Interviewer: How does a nanobody grip a surface made mostly of loops, where oily side chains lie among polar groups and exposed backbone? That is the problem posed by this site on a bacterial TIGR03067 domain-containing protein.

The target sequence is: MMRGLIGGSLLPVLLAACSTTREVFPPLAGHWLPQSAVLGGQDFPVSNFDGAALNLTTESYEFAGDWGTYVLLDWDGSGGMDIHGVHGPNAGRTIPAIYELDWDQLVICYQLGAGDRPEGFESPAGSQVLLVRYSRGL

The starting nanobody is: QVQLQESGGGLVQAGGSLRLSCAASGSISRFFLLGWYRQAPGKQRELVAVILNGGISYADSVKGRFTISRDNAKNTVYLQMDSLRPEDTAVYYCNALSGSGGDDNYWGQGTQVTVSS

Here is the predicted structure of the unmutated complex.
Amino acid sequence: MMRGLIGGSLLPVLLAACSTTREVFPPLAGHWLPQSAVLGGQDFPVSNFDGAALNLTTESYEFAGDWGTYVLLDWDGSGGMDIHGVHGPNAGRTIPAIYELDWDQLVICYQLGAGDRPEGFESPAGSQVLLVRYSRGL
Amino acid sequence: QVQLQESGGGLVQAGGSLRLSCAASGSISRFFLLGWYRQAPGKQRELVAVILNGGISYADSVKGRFTISRDNAKNTVYLQMDSLRPEDTAVYYCNALSGSGGDDNYWGQGTQVTVSS
Repeated sequence: MMRGLIGGSLLPVLLAACSTTREVFPPLAGHWLPQSAVLGGQDFPVSNFDGAALNLTTESYEFAGDWGTYVLLDWDGSGGMDIHGVHGPNAGRTIPAIYELDWDQLVICYQLGAGDRPEGFESPAGSQVLLVRYSRGL
Repeated sequence: QVQLQESGGGLVQAGGSLRLSCAASGSISRFFLLGWYRQAPGKQRELVAVILNGGISYADSVKGRFTISRDNAKNTVYLQMDSLRPEDTAVYYCNALSGSGGDDNYWGQGTQVTVSS
């Protein structure tokens, strides 16, 4: 079964790449500018954020003086996210969310109300689910 | 525990105005979300107006006619409803969602608004 040797690198790549192949995952950390928002099935104008950015580090968030920590439940660029407020209107609160990151685009869907983590990137009518789409700022 | 009590509903002619009040039994300054929802018979509940962390939004069906506001000193949220239409007929519910210490999500009992043609 050594016909893969004609490719010249299949076997060595497989043996060498298992731990050192660098998959390019965009970093979640950054300055994220709201581009659109929907709350309870209705547009929430992003101008209401007064130009504030969502500032993420590897373990913390800050938005317009509201700050705390967050935990990702999945690491492959999408999945569950728990937001733990420390200071501001969400202090002492855990917000269950889902996120999807695609380089310069971030979508976060927040369960602000009483209910389970969102199962999709939508804000149903009459709900207290907030869906925000961000672009990476400079 | 916070209790919310709506008032100001009633019967009004189309084109008229009503002002709803939502009196809270405690401070409203700490609530992340203050809002008005409505539900007509046989209809899904819908968000009418909201103050979310200081930002205000309205349902498309009420933009330009309804105004949400709050008075933190009086612990009261208001919904000014102008140019009322028969399709605004519903029970209106006040909602307050606190970030303090957990997922405190308070709802009032509702106030009936009936708009006659």

Designer: It has to cover the oily parts without stranding polar groups that give up their water. Each mutant is compared with the incumbent, the best design so far, and numbering is sequential along each chain, not by antibody convention. All structures and binding effects here are computed estimates that only experiments could confirm.

Interviewer: Take valine 50 to tryptophan, in CDR2. Is that mutant a poorer binder than the starting design?

Designer: Yes, it is predicted to be poorer. Valine rests against target Leu39, and tryptophan also reaches Gln42 and Phe44. But binder Tyr37 and Ser57 lose hydrogen bonds to the target backbone, although Ser57 finds target Asn48. The large ring probably nudges its neighbours out of position.

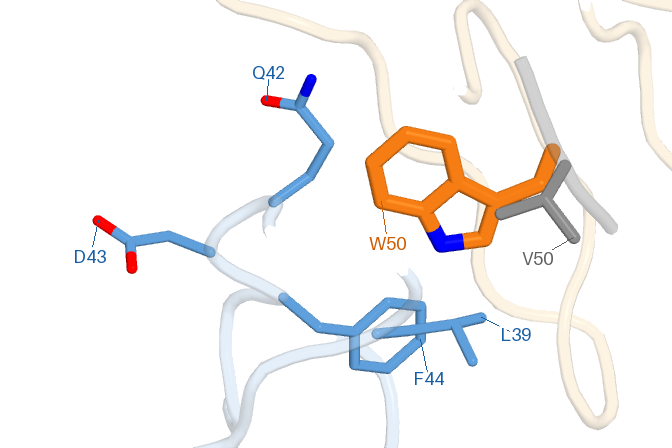
Valine 50 to tryptophan near target Leu39, Gln42, Asp43 and Phe44, with the old side chain gray, the new one orange and target residues blue. In every panel, a dashed line is a polar contact in that particular model; a bond that most other predictions lack is treated as absent in the text.

Interviewer: In the model, does leucine 97 to tyrosine, in CDR3, tighten or loosen the complex?

Designer: It loosens the modelled complex. Tyrosine keeps leucine's contacts with target Arg93 and Leu112, adds Gly113 and hydrogen-bonds to Arg93. Those gains don't explain the decline, though a compact aliphatic group may simply fit better.

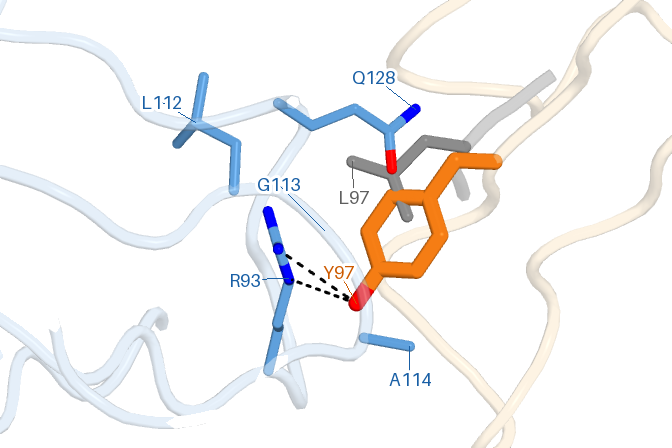
Leucine 97 to tyrosine, with target Arg93, Leu112, Gly113, Ala114 and Gln128.

Interviewer: Is tyrosine 58 to leucine, in CDR2, expected to increase affinity?

Designer: No, little difference is expected. Tyrosine only grazes target Gln42 and leucine makes no lasting contact, so there seems little to lose. The starting design remains the incumbent.

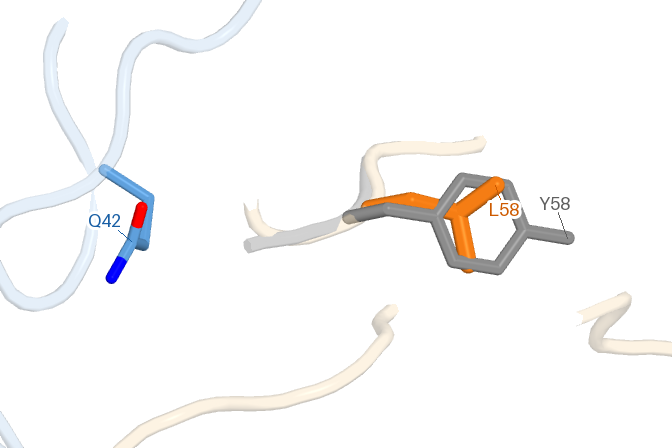
Tyrosine 58 to leucine, with target Gln42.

Interviewer: Does glycine 99 to arginine, in CDR3, make a poorer binder?

Designer: Yes, the prediction is poorer. Glycine skims the target loop from Pro89 to Arg93, while the new arginine lies against Arg93. That brings like charges together, and it may also cost the binder loop useful flexibility.

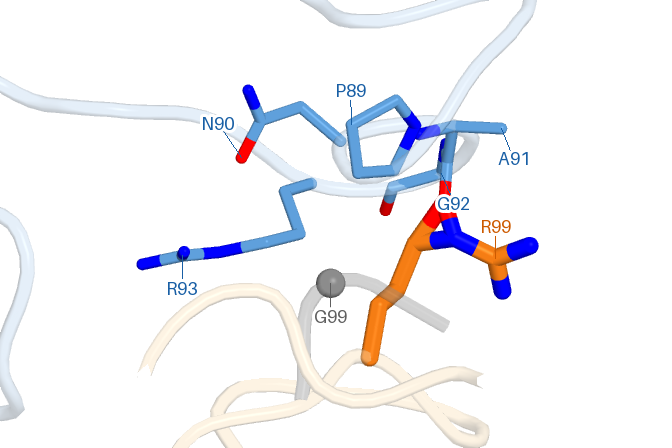
Glycine 99 to arginine beside the target stretch from Pro89 to Arg93.

Interviewer: Does phenylalanine 32 to leucine, in CDR1, tighten or loosen the modelled complex?

Designer: It tightens the modelled complex, and this mutant becomes the incumbent. Phenylalanine touches target Pro89 and Leu112, whereas leucine touches only Pro89. Losing a contact doesn't explain a gain, but the smaller side chain may let its neighbours settle.

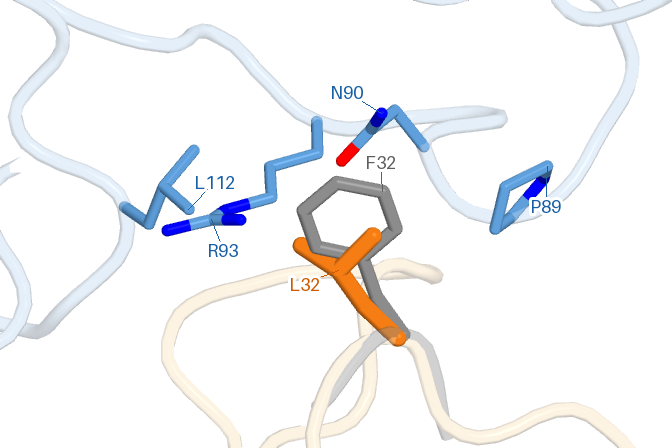
Phenylalanine 32 to leucine, with target Pro89, Asn90, Arg93 and Leu112.

Interviewer: Should leucine 33 to proline, next door, increase affinity?

Designer: No, a large decrease is expected. Leucine only brushes target Leu39 and Gln128, while proline presses against Leu39 and Leu112. Binder Val50 gains target Phe44, and binder Asp104 forms a salt bridge with target Arg93. However, binder Leu52 loses both target leucines. Proline restricts the backbone and lacks an amide hydrogen, so it may distort this hydrophobic cluster.

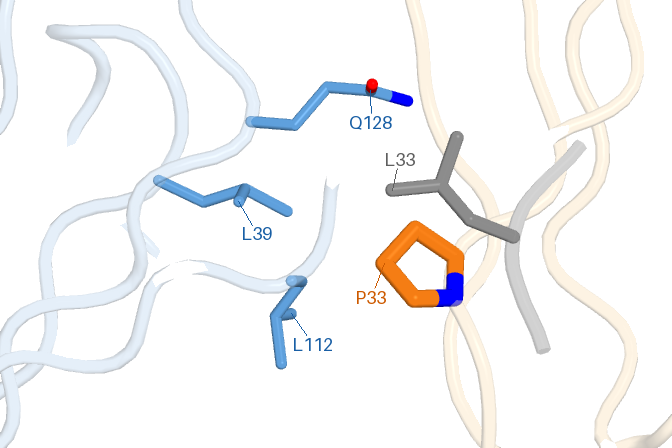
Leucine 33 to proline, with target Leu39, Leu112 and Gln128.

Interviewer: Is the glycine 55 to proline mutant, in CDR2, poorer than the incumbent?

Designer: Yes, it is a poorer binder in the model. Proline sits against target Phe44 and Asn48, which glycine scarcely reaches, and binder Leu32 picks up target Asn90. Again, though, binder Leu52 leaves target Leu39 and Leu112. The turn may need a shape that proline cannot adopt.

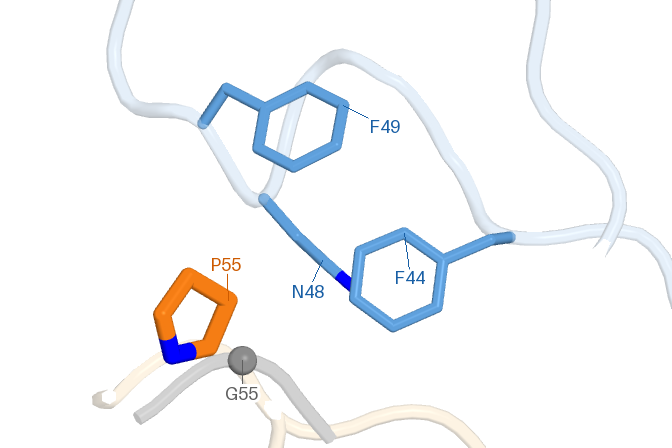
Glycine 55 to proline, with target Phe44, Asn48 and Phe49.

Interviewer: Does glycine 99 to tyrosine tighten or loosen the complex?

Designer: It is predicted to loosen it. Tyrosine trades glycine's light contact along the target loop for firmer contact with Pro89, which binder Leu32 loses. Since both arginine and tyrosine fare worse, I suspect bulk or lost flexibility matters here beyond charge alone.

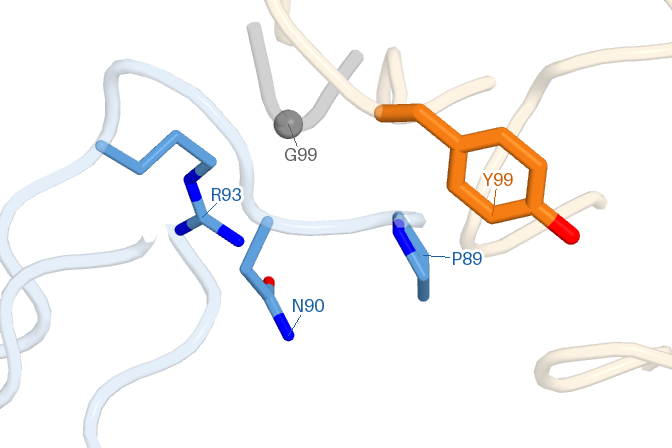
Glycine 99 to tyrosine, with target Pro89, Asn90 and Arg93.

Interviewer: Is serine 98 to glutamate, in CDR3, expected to raise affinity?

Designer: Yes, an increase is expected, and the incumbent now carries Leu32 and Glu98. Neither serine nor glutamate holds a stable contact with the target. Binder Ser100, however, gains a backbone-to-backbone hydrogen bond with target Pro89, while binder Ser57 loses its bond to the backbone of target Asp43. The benefit is probably indirect, through the shape of CDR3.

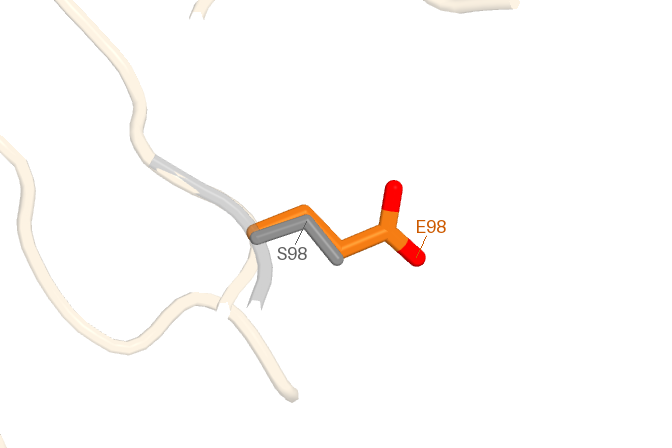
Serine 98 to glutamate, with no target residue close enough to be drawn.

Interviewer: Does isoleucine 56 to glutamine, in CDR2, give a poorer binder?

Designer: Yes, a poorer one is predicted. Both residues hydrogen-bond to target Asn48 through their backbone, so the local contacts don't explain it. Farther off, binder Ser100 and Gly101 lose their backbone pairing with target Pro89 and Ala91, and Ser100 shifts to target Asn90 and Ile95. That rearrangement may be the cost.

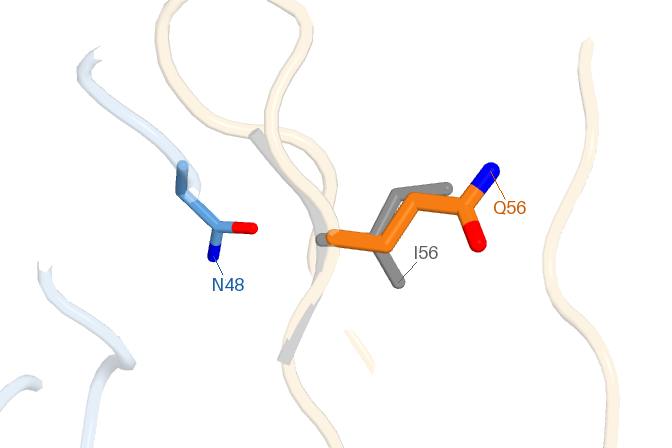
Isoleucine 56 to glutamine, with target Asn48.

Interviewer: In the model, is the complex tighter or looser with asparagine 95 to tyrosine, at the base of CDR3?

Designer: The model makes it tighter, so Tyr95 joins the incumbent. Asparagine hydrogen-bonds to target Gln128, whereas tyrosine lies against it. Binder Tyr37 now also touches Gln128 and hydrogen-bonds to both it and the backbone of target Ser127. Binder Asn105 loses its bond to Gln128, and binder Leu52 loses target Leu130. Enclosing the glutamine with aromatic rings, while still giving it a polar partner, seems to outweigh those losses.

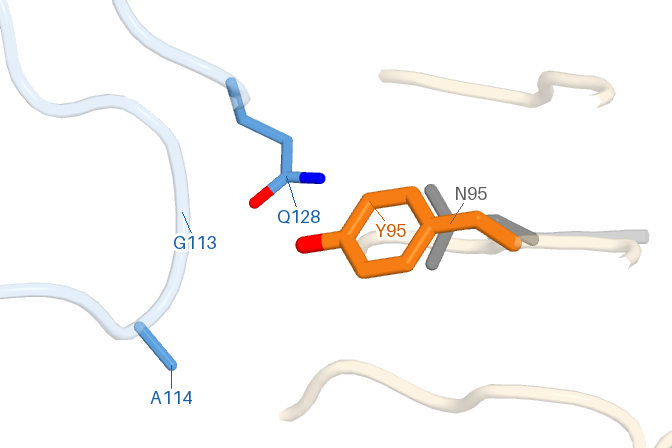
Asparagine 95 to tyrosine, with target Gly113, Ala114 and Gln128.

Interviewer: Would isoleucine 56 to leucine be expected to increase affinity?

Designer: No, it is expected to stay about level, so isoleucine stays. The backbone bond to target Asn48 persists. Binder Ser57 regains the backbone of target Asp43, while binder Ser100 slips off target Ala91. Taken with glutamine, this suggests a preference for aliphatic character at position 56, with branching less important.

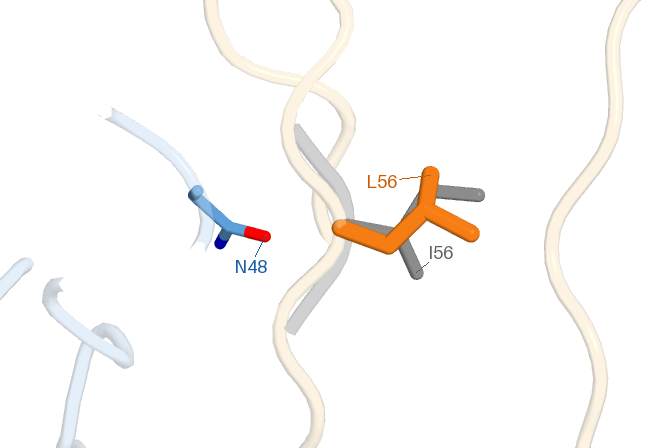
Isoleucine 56 to leucine, with target Asn48.

Interviewer: Is glycine 101 to asparagine, in CDR3, poorer than the incumbent?

Designer: No, it is predicted to be roughly equivalent, and the incumbent stands. Either residue pairs its backbone with that of target Ala91, which probably explains the tolerance. Binder Leu32 regains target Pro89, with no clear benefit.

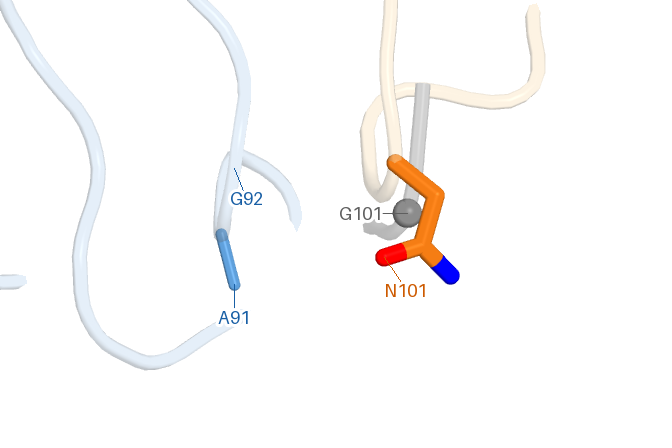
Glycine 101 to asparagine, with target Ala91 and Gly92.

Interviewer: Does leucine 52 to isoleucine, in CDR2, tighten or loosen the complex?

Designer: It greatly loosens the modelled complex. Leucine spans target Leu39, Phe44 and Leu112, but isoleucine keeps only Phe44. Binder Ala59 loses its bond to target Gln42 and binder Ser100 leaves target Ala91, though binder Ser57 and Ser100 gain bonds to the target backbone. Isoleucine branches closer to the main chain, which apparently spoils its reach across the patch.

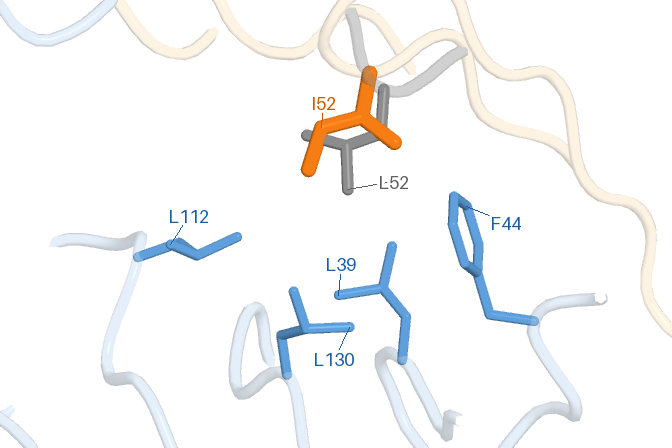
Leucine 52 to isoleucine, with target Leu39, Phe44, Leu112 and Leu130.

Interviewer: Is leucine 52 to asparagine expected to increase affinity?

Designer: No, a large decrease is expected. The model cannot place this mutant reliably on the target, so I can't describe new contacts. Asparagine resembles leucine in outline but is polar. Together with isoleucine, it suggests this patch needs both leucine's shape and its oiliness.

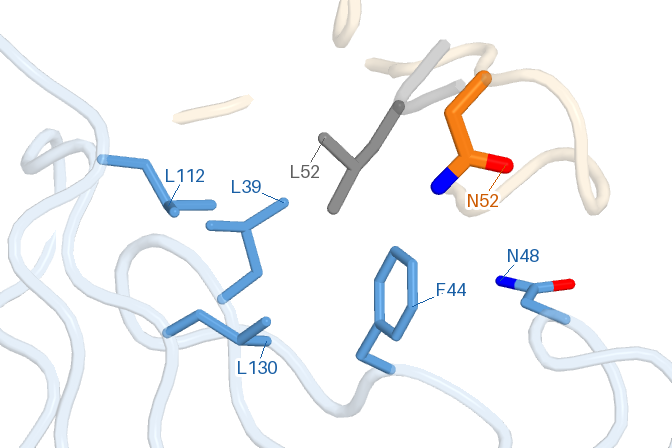
Leucine 52 to asparagine, with target Leu39, Phe44, Asn48, Leu112 and Leu130.

Interviewer: Which design comes out best overall?

Designer: The one combining phenylalanine 32 to leucine, serine 98 to glutamate and asparagine 95 to tyrosine. It is predicted to bind far better than the start, and its interface is modelled with confidence.

Its sequence is: QVQLQESGGGLVQAGGSLRLSCAASGSISRFLLLGWYRQAPGKQRELVAVILNGGISYADSVKGRFTISRDNAKNTVYLQMDSLRPEDTAVYYCYALEGSGGDDNYWGQGTQVTVSS

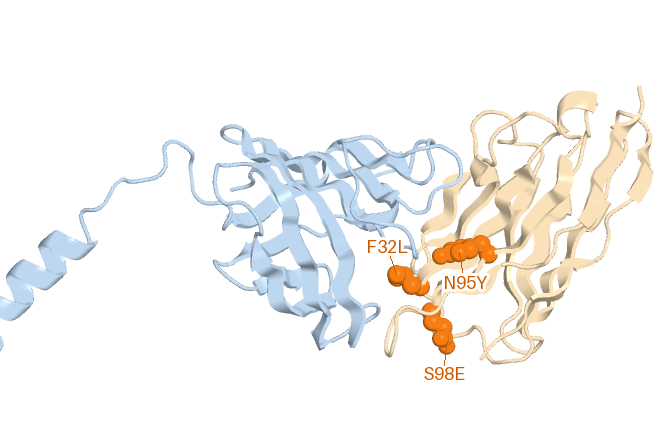
The whole final complex, with the target pale blue, the binder pale orange and the side chains that differ from the start as orange spheres.

Interviewer: So what does this target want from a binder?

Designer: The predictions favor aliphatic side chains over its hydrophobic patch. Binder Leu52 bridges target Leu39, Phe44 and Leu112, supported by binder Leu47, Val50 and Leu97. They also favor binder Tyr37 and Tyr95 around target Gln128, leucine over phenylalanine at binder position 32, and glutamate at 98 despite its lack of direct contact.

Around that core, binder Arg45, Ile56, Ala59, Ser100 and Gly101 hydrogen-bond through their backbones, and binder Asp103 forms a salt bridge with target Arg93. In the binder, the predictions argue against large aromatics at 50 or 97, bulk at 99, glutamine at 56, proline at 33 or 55, and above all disturbing Leu52. Several mutants gain contacts and still fare worse, so the model favors additions that leave the existing fit intact.